Biochemist: The target is the phosphocarrier protein HPr from Corynebacterium: MATQHVHVGSKVGIHARPASVIAERASRFQEEILIELIDSPEPDNEPADASSTLMLMALGAGYGDEVTITSTNAVAVEQIAQLIAQDLSD

The starting nanobody, numbered sequentially along its chain, is: EVQLVESGGGLVQPGRSLTLSCAASGFTIENDELGWYRQAPGKQRELVAAINPRGTHYADSVKGRFTISRDNAKNSIYLQMNSLRPEDTALYYCAAVFRATLKLYWGQGTQVTVSS

In silico complex, binder last:
Amino acid sequence: MATQHVHVGSKVGIHARPASVIAERASRFQEEILIELIDSPEPDNEPADASSTLMLMALGAGYGDEVTITSTNAVAVEQIAQLIAQDLSD
Amino acid sequence: EVQLVESGGGLVQPGRSLTLSCAASGFTIENDELGWYRQAPGKQRELVAAINPRGTHYADSVKGRFTISRDNAKNSIYLQMNSLRPEDTALYYCAAVFRATLKLYWGQGTQVTVSS
């Protein structure tokens, strides 16, 4: 089980476009990849499946917020962490 | 052009059931992600349920009461809402991610009101 922490690099946060880009990359891996917002203001906020655009958007992660990426595939964790840290707001 | 059309909303008493439908056109939903969001007055839009190739996901507040399903032949998704409560009152939106463009599409919403 691999884990990384990363700050959201997209200036608009993990909204539709960044979420879709992340989800497309995550869907290329067979292993489940979970993303969790650190210090979420919403109680009982669930980890998001990184391959789900809709769940990623529901995290409510804004620019600069810290998230945890967890998977049994360490390469997937590294790639998704790098992508989350980029500004995908275009 | 991509369109999502919701139906099935209405006024119901607490404890009753409703089924929402969302018909998609302009793309085939077989491998795409679709889901239901809701927005109550004065609140932010929240995810209720999602369905994609990996499975289904539900908000904690609706687990055990709501069921999302997909009918590929009808190019539609459904939300079966059982044991409805006043706090389920909201405008319910269908959402879809079109895999070819990675664009997110929303329906216009269908109102669900749970009141005595």

Structural biologist: All structures and binding outcomes here are computed rather than measured.

Biochemist: What happens to predicted affinity when R54S+V97H is introduced into the binder?

Structural biologist: It falls sharply, so the starting design remains our template. Binder R54 hydrogen-bonds to target S51 and the F29 backbone, whereas serine hardly reaches HPr. At binder position 97, histidine keeps target T53 but trades L54 for A16. A polar ring may suit that patch poorly, though the two replacements cannot be judged separately.

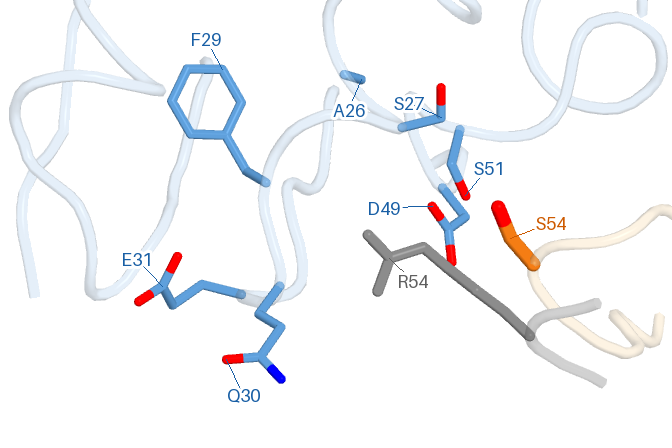
R54S near target S27, F29 and S51, with the old side chain gray, the new one orange and target residues blue. Dashes in these pictures mark polar contacts in a single prediction; the text counts only contacts that most of the models share.

Biochemist: Is A95L+L102H predicted to improve on the template?

Structural biologist: No, it is roughly equal, and neither replacement is kept. Binder L95 rests against target L54, which alanine only grazes. H102 still hydrogen-bonds to target S20 and exchanges E24 for R17 and V21. Elsewhere, binder Y37 loses its packing against target L54, so gains and losses may cancel.

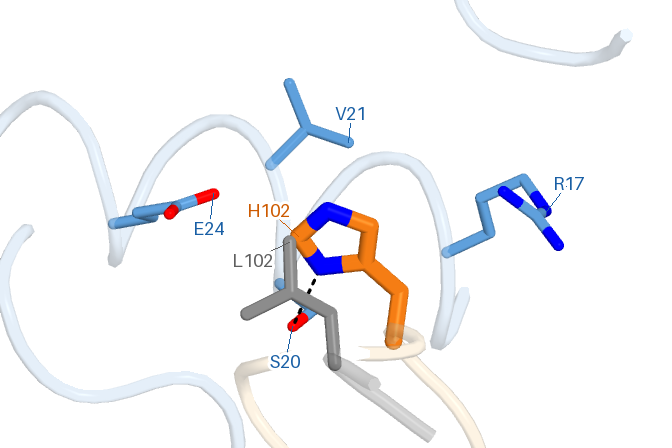
L102H beside target R17, S20, V21 and E24.

Biochemist: Tell me what V97L+L102Y does to modelled affinity.

Structural biologist: It raises it, and this becomes the template. Binder L97 touches target T53, giving up L54, while Y102 lies across target A16, R17 and S20. Binder N52 gains a hydrogen bond to the target's S51 backbone, although Y37 loses its hold on target L54. The larger side chains may settle the binder differently, but neither earns the credit alone.

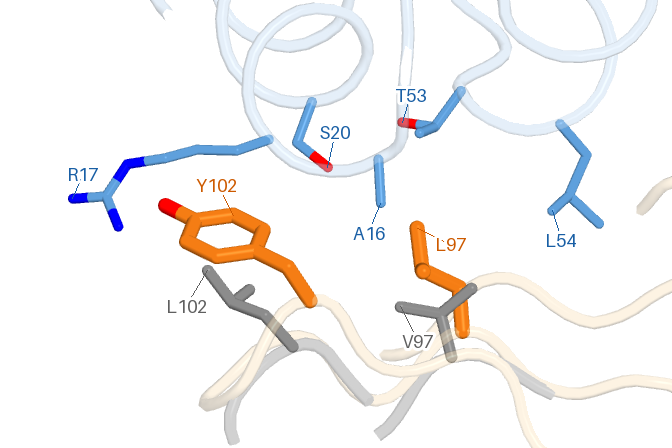
V97L+L102Y with target A16, R17, S20, T53 and L54, the old binder superimposed on the new pose.

Biochemist: Is A59K expected to bind more strongly or more weakly than that template?

Structural biologist: More strongly, and it is carried forward. Alanine scarcely reaches target E46, whereas lysine forms a salt bridge with it. The binder's own E46 now sits near target D44, an unfavorable pairing, but placing a positive charge against this acidic loop apparently outweighs that.

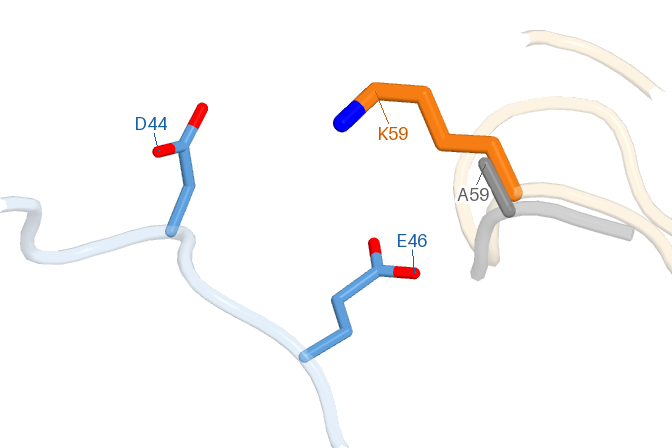
A59K beside target D44 and E46.

Biochemist: What happens to computed affinity with L104Y?

Structural biologist: It falls, so the template keeps L104. Leucine only brushes target L54 and M57, while tyrosine presses against both. The added contact does not explain the loss, though fitting a bulky ring and its hydroxyl beside these nonpolar residues might carry a cost.

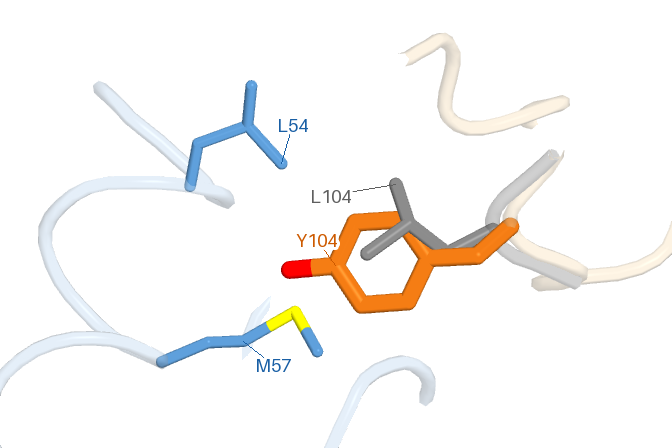
L104Y next to target L54 and M57.

Biochemist: Do the predictions make E33R an improvement?

Structural biologist: No, a large setback, and it is dropped. Binder E33 hydrogen-bonds to target S52 and the backbone of T53 and L54. These lie at the start of a helix, where exposed backbone NH groups welcome a carboxylate. Arginine cannot accept those bonds, which is a plausible cause, but the variant cannot be placed reliably on HPr.

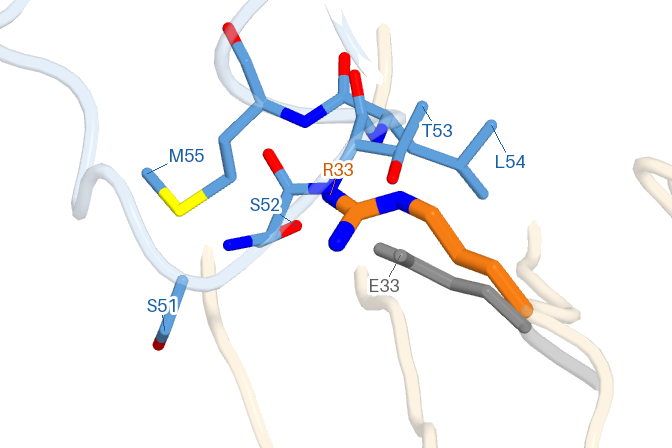
E33R near target S52, T53 and L54, with the variant overlaid on the earlier design's pose.

Biochemist: Tell me how Y102H+L104R affects predicted affinity.

Structural biologist: It lowers it greatly, and the template stands. Binder H102 keeps target R17 and hydrogen-bonds to S20, but loses tyrosine's packing against A16 and S20. R104, like leucine, only skims target L54 and M57. A charge beside that nonpolar pair may be costly, although this step does not isolate it.

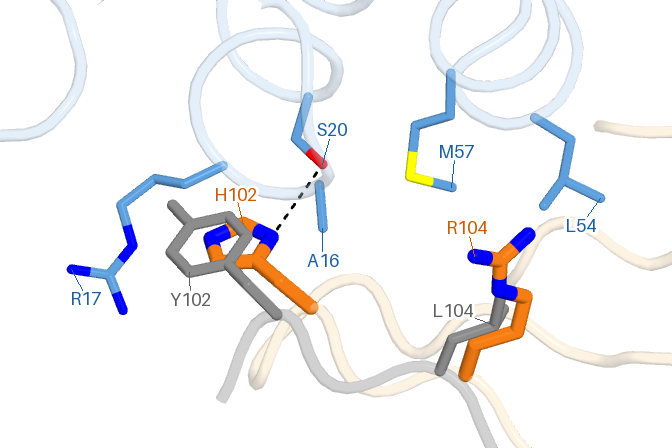
Y102H+L104R with target A16, R17, S20, L54 and M57.

Biochemist: Is E33W+R54Q modelled as a stronger or weaker binder?

Structural biologist: Much weaker, so both are discarded. In the template, E33 caps the target helix at T53 and L54, and R54 bonds to the backbone of target S27 and F29. The variant has no trustworthy pose, leaving its contacts unknown. Losing the carboxylate is a likely contributor, given E33R.

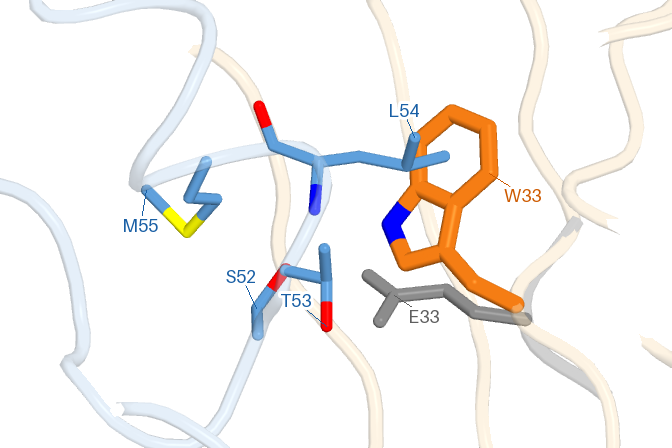
E33W near target S52, T53, L54 and M55, with the variant overlaid on the earlier design's pose.

Biochemist: What happens to expected affinity when K59A+Y102M goes in?

Structural biologist: It falls, and the template is unchanged. Binder M102 covers target A16, R17 and S20, just as tyrosine does, while A59 gives up the salt bridge to target E46. Since this undoes the helpful A59K, the missing charge is the likelier cause.

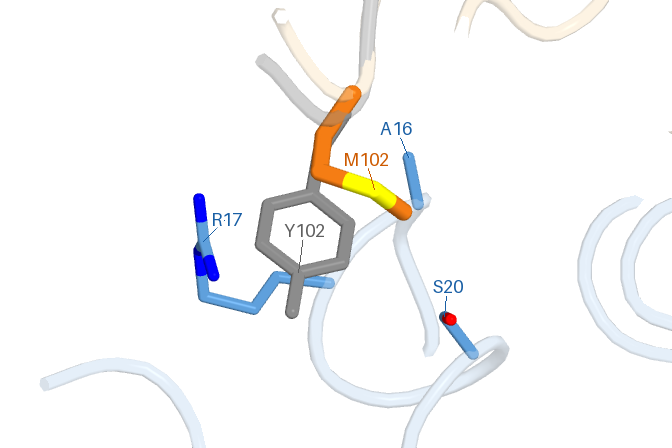
Y102M against target A16, R17 and S20.

Biochemist: Is E33G+Y102P predicted to be better than the template?

Structural biologist: No, far worse, so neither stays. Binder G33 loses glutamate's hydrogen bonds and makes only glancing contact with target L54. P102 retains target A16 and R17 but not S20. A new hydrogen bond from binder H57 to target D49 evidently cannot compensate. I suspect the lost helix cap, though proline may also constrain its loop.

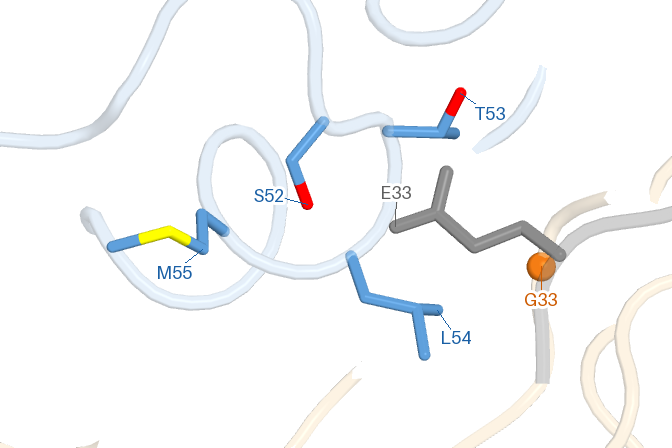
E33G beside target S52, T53, L54 and M55.

Biochemist: Tell me what A50Q does to computed affinity.

Structural biologist: It lowers it steeply, so alanine stays. Binder A50 sits against target L54, and glutamine reaches target S52 as well. However, binder H57 loses contact with that serine, and K59 loses its salt bridge to target E46. Despite new hydrogen bonds elsewhere, the longer side chain seems to crowd the interface.

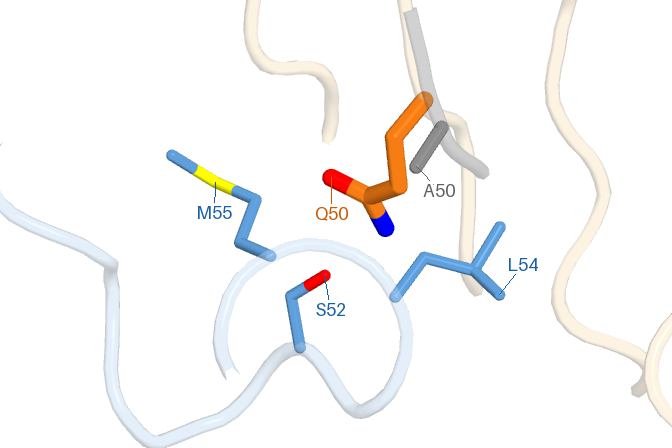
A50Q among target S52, L54 and M55.

Biochemist: Is H57I a stronger or weaker binder in the predictions?

Structural biologist: Far weaker, and it is rejected. Both side chains touch target D49, S52 and M55, and the only contact lost is between binder L47 and target A58. That hardly explains so large a drop. Histidine's flat, polar ring may fit beside aspartate and serine better than a branched hydrocarbon does.

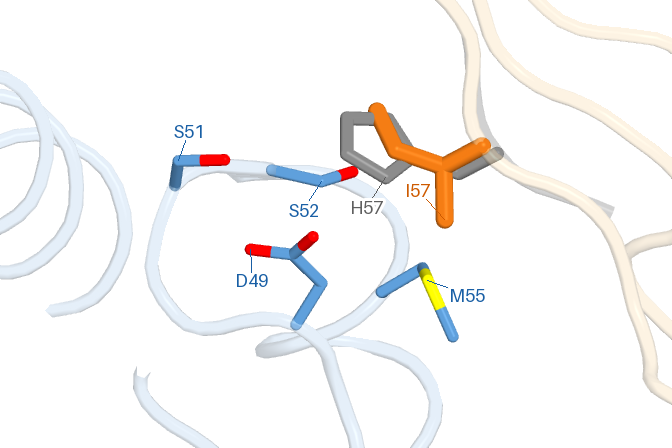
H57I with target D49, S51, S52 and M55.

Biochemist: What happens to modelled affinity with Y102T?

Structural biologist: It holds about steady, and the template keeps tyrosine. Threonine still meets target A16 and R17 while letting go of S20. This single replacement suggests that neither the aromatic ring nor the S20 contact is essential.

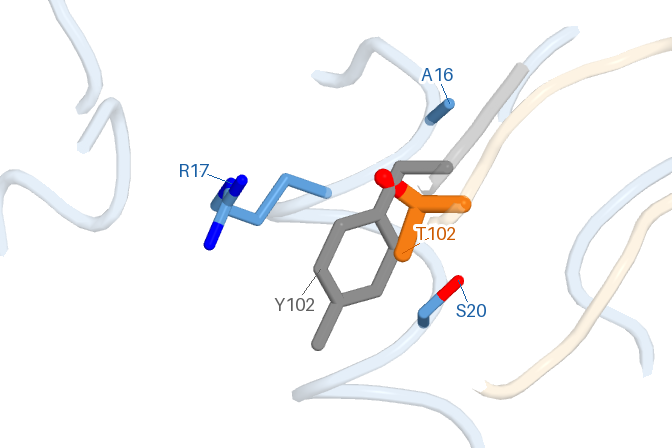
Y102T beside target A16, R17 and S20.

Biochemist: Is R54V+T56A expected to improve on the template?

Structural biologist: Yes, and it becomes the new template. Binder V54 gives up arginine's bonds to the backbone of target S27 and F29, and position 56 has no lasting contact with HPr before or after. Meanwhile, binder K59 adds packing against target E46 and M55. The benefit may be indirect, through how this binder loop sits, and cannot be assigned to either replacement.

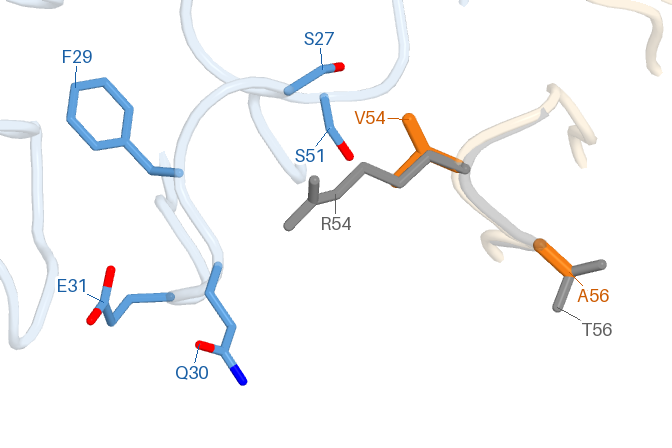
R54V+T56A with target S27, F29 and S51.

Biochemist: Tell me what K59A+Y102A does to predicted affinity.

Structural biologist: It lowers it greatly, so the template holds. Binder A59 loses both the salt bridge to target E46 and the packing against E46 and M55. A102 keeps target A16 and R17, as the tolerated threonine does. That points toward the missing lysine, although the smaller side chain at 102 may contribute.

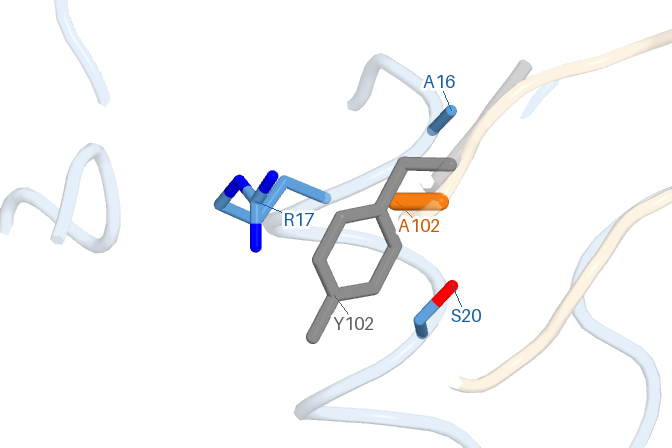
Y102A near target A16, R17 and S20.

Biochemist: Is Y58I+Y102Q computed to be a stronger or weaker binder?

Structural biologist: Weaker, and neither is adopted. Binder Y58 lightly touches target E46 and M55, while isoleucine grazes only E46. Q102 keeps target R17 and hydrogen-bonds to S20, but no longer lies against A16 or S20. Either replacement could be responsible.

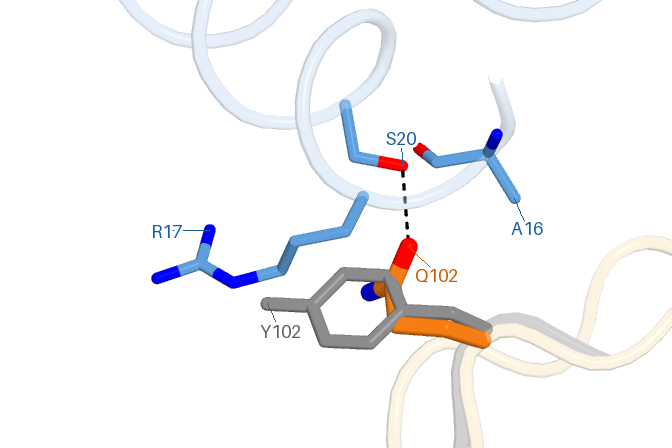
Y102Q alongside target A16, R17 and S20.

Biochemist: What happens to expected affinity when Y58K is introduced?

Structural biologist: It falls, so tyrosine stays. Both residues make only faint contact with target E46 and M55, so the contacts offer no explanation. Tyrosine may support the binder's local structure, and lysine here forms no salt bridge, unlike its neighbor K59.

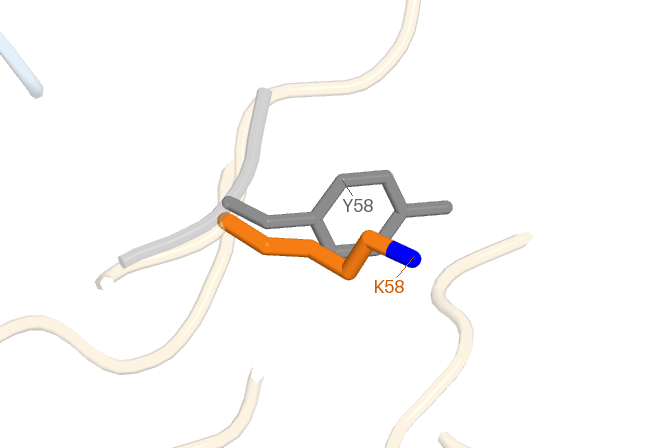
Y58K on the binder, with no target residue close enough to be drawn.

Biochemist: Which design comes out best overall?

Structural biologist: The one carrying R54V+T56A+A59K+V97L+L102Y. It is predicted to bind far better than the starting design, with a confidently modelled interface. Its sequence is: EVQLVESGGGLVQPGRSLTLSCAASGFTIENDELGWYRQAPGKQRELVAAINPVGAHYKDSVKGRFTISRDNAKNSIYLQMNSLRPEDTALYYCAALFRATYKLYWGQGTQVTVSS

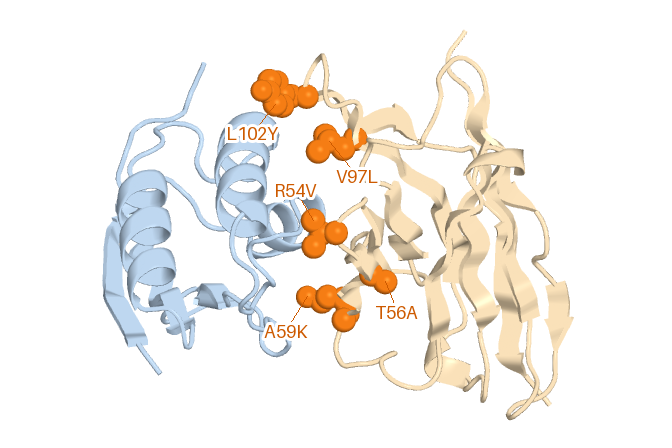
The whole final complex, with the target pale blue, the binder pale orange and side chains that differ from the start as orange spheres.

Biochemist: What does this target want from a binder?

Structural biologist: The predictions favor glutamate at binder position 33, bonding to target S52 and the backbone of T53 and L54, and lysine at 59, pairing with target E46. They favor a small alanine at 50 against target L54, and histidine at 57 against target D49, S52 and M55. Binder L47 and L97 add nonpolar packing and N52 bonds to the target backbone, though their individual worth is untested.

Binder position 102 is more permissive, with tyrosine or threonine covering target A16 and R17 about equally well. Position 54 can do without arginine, at least as valine paired with A56.

The predictions argue against removing the binder's E33 or K59, putting glutamine at 50 or isoleucine at 57, enlarging L104, or replacing Y58. They reward a well-placed charge and a side chain that fits its space more consistently than added contact alone.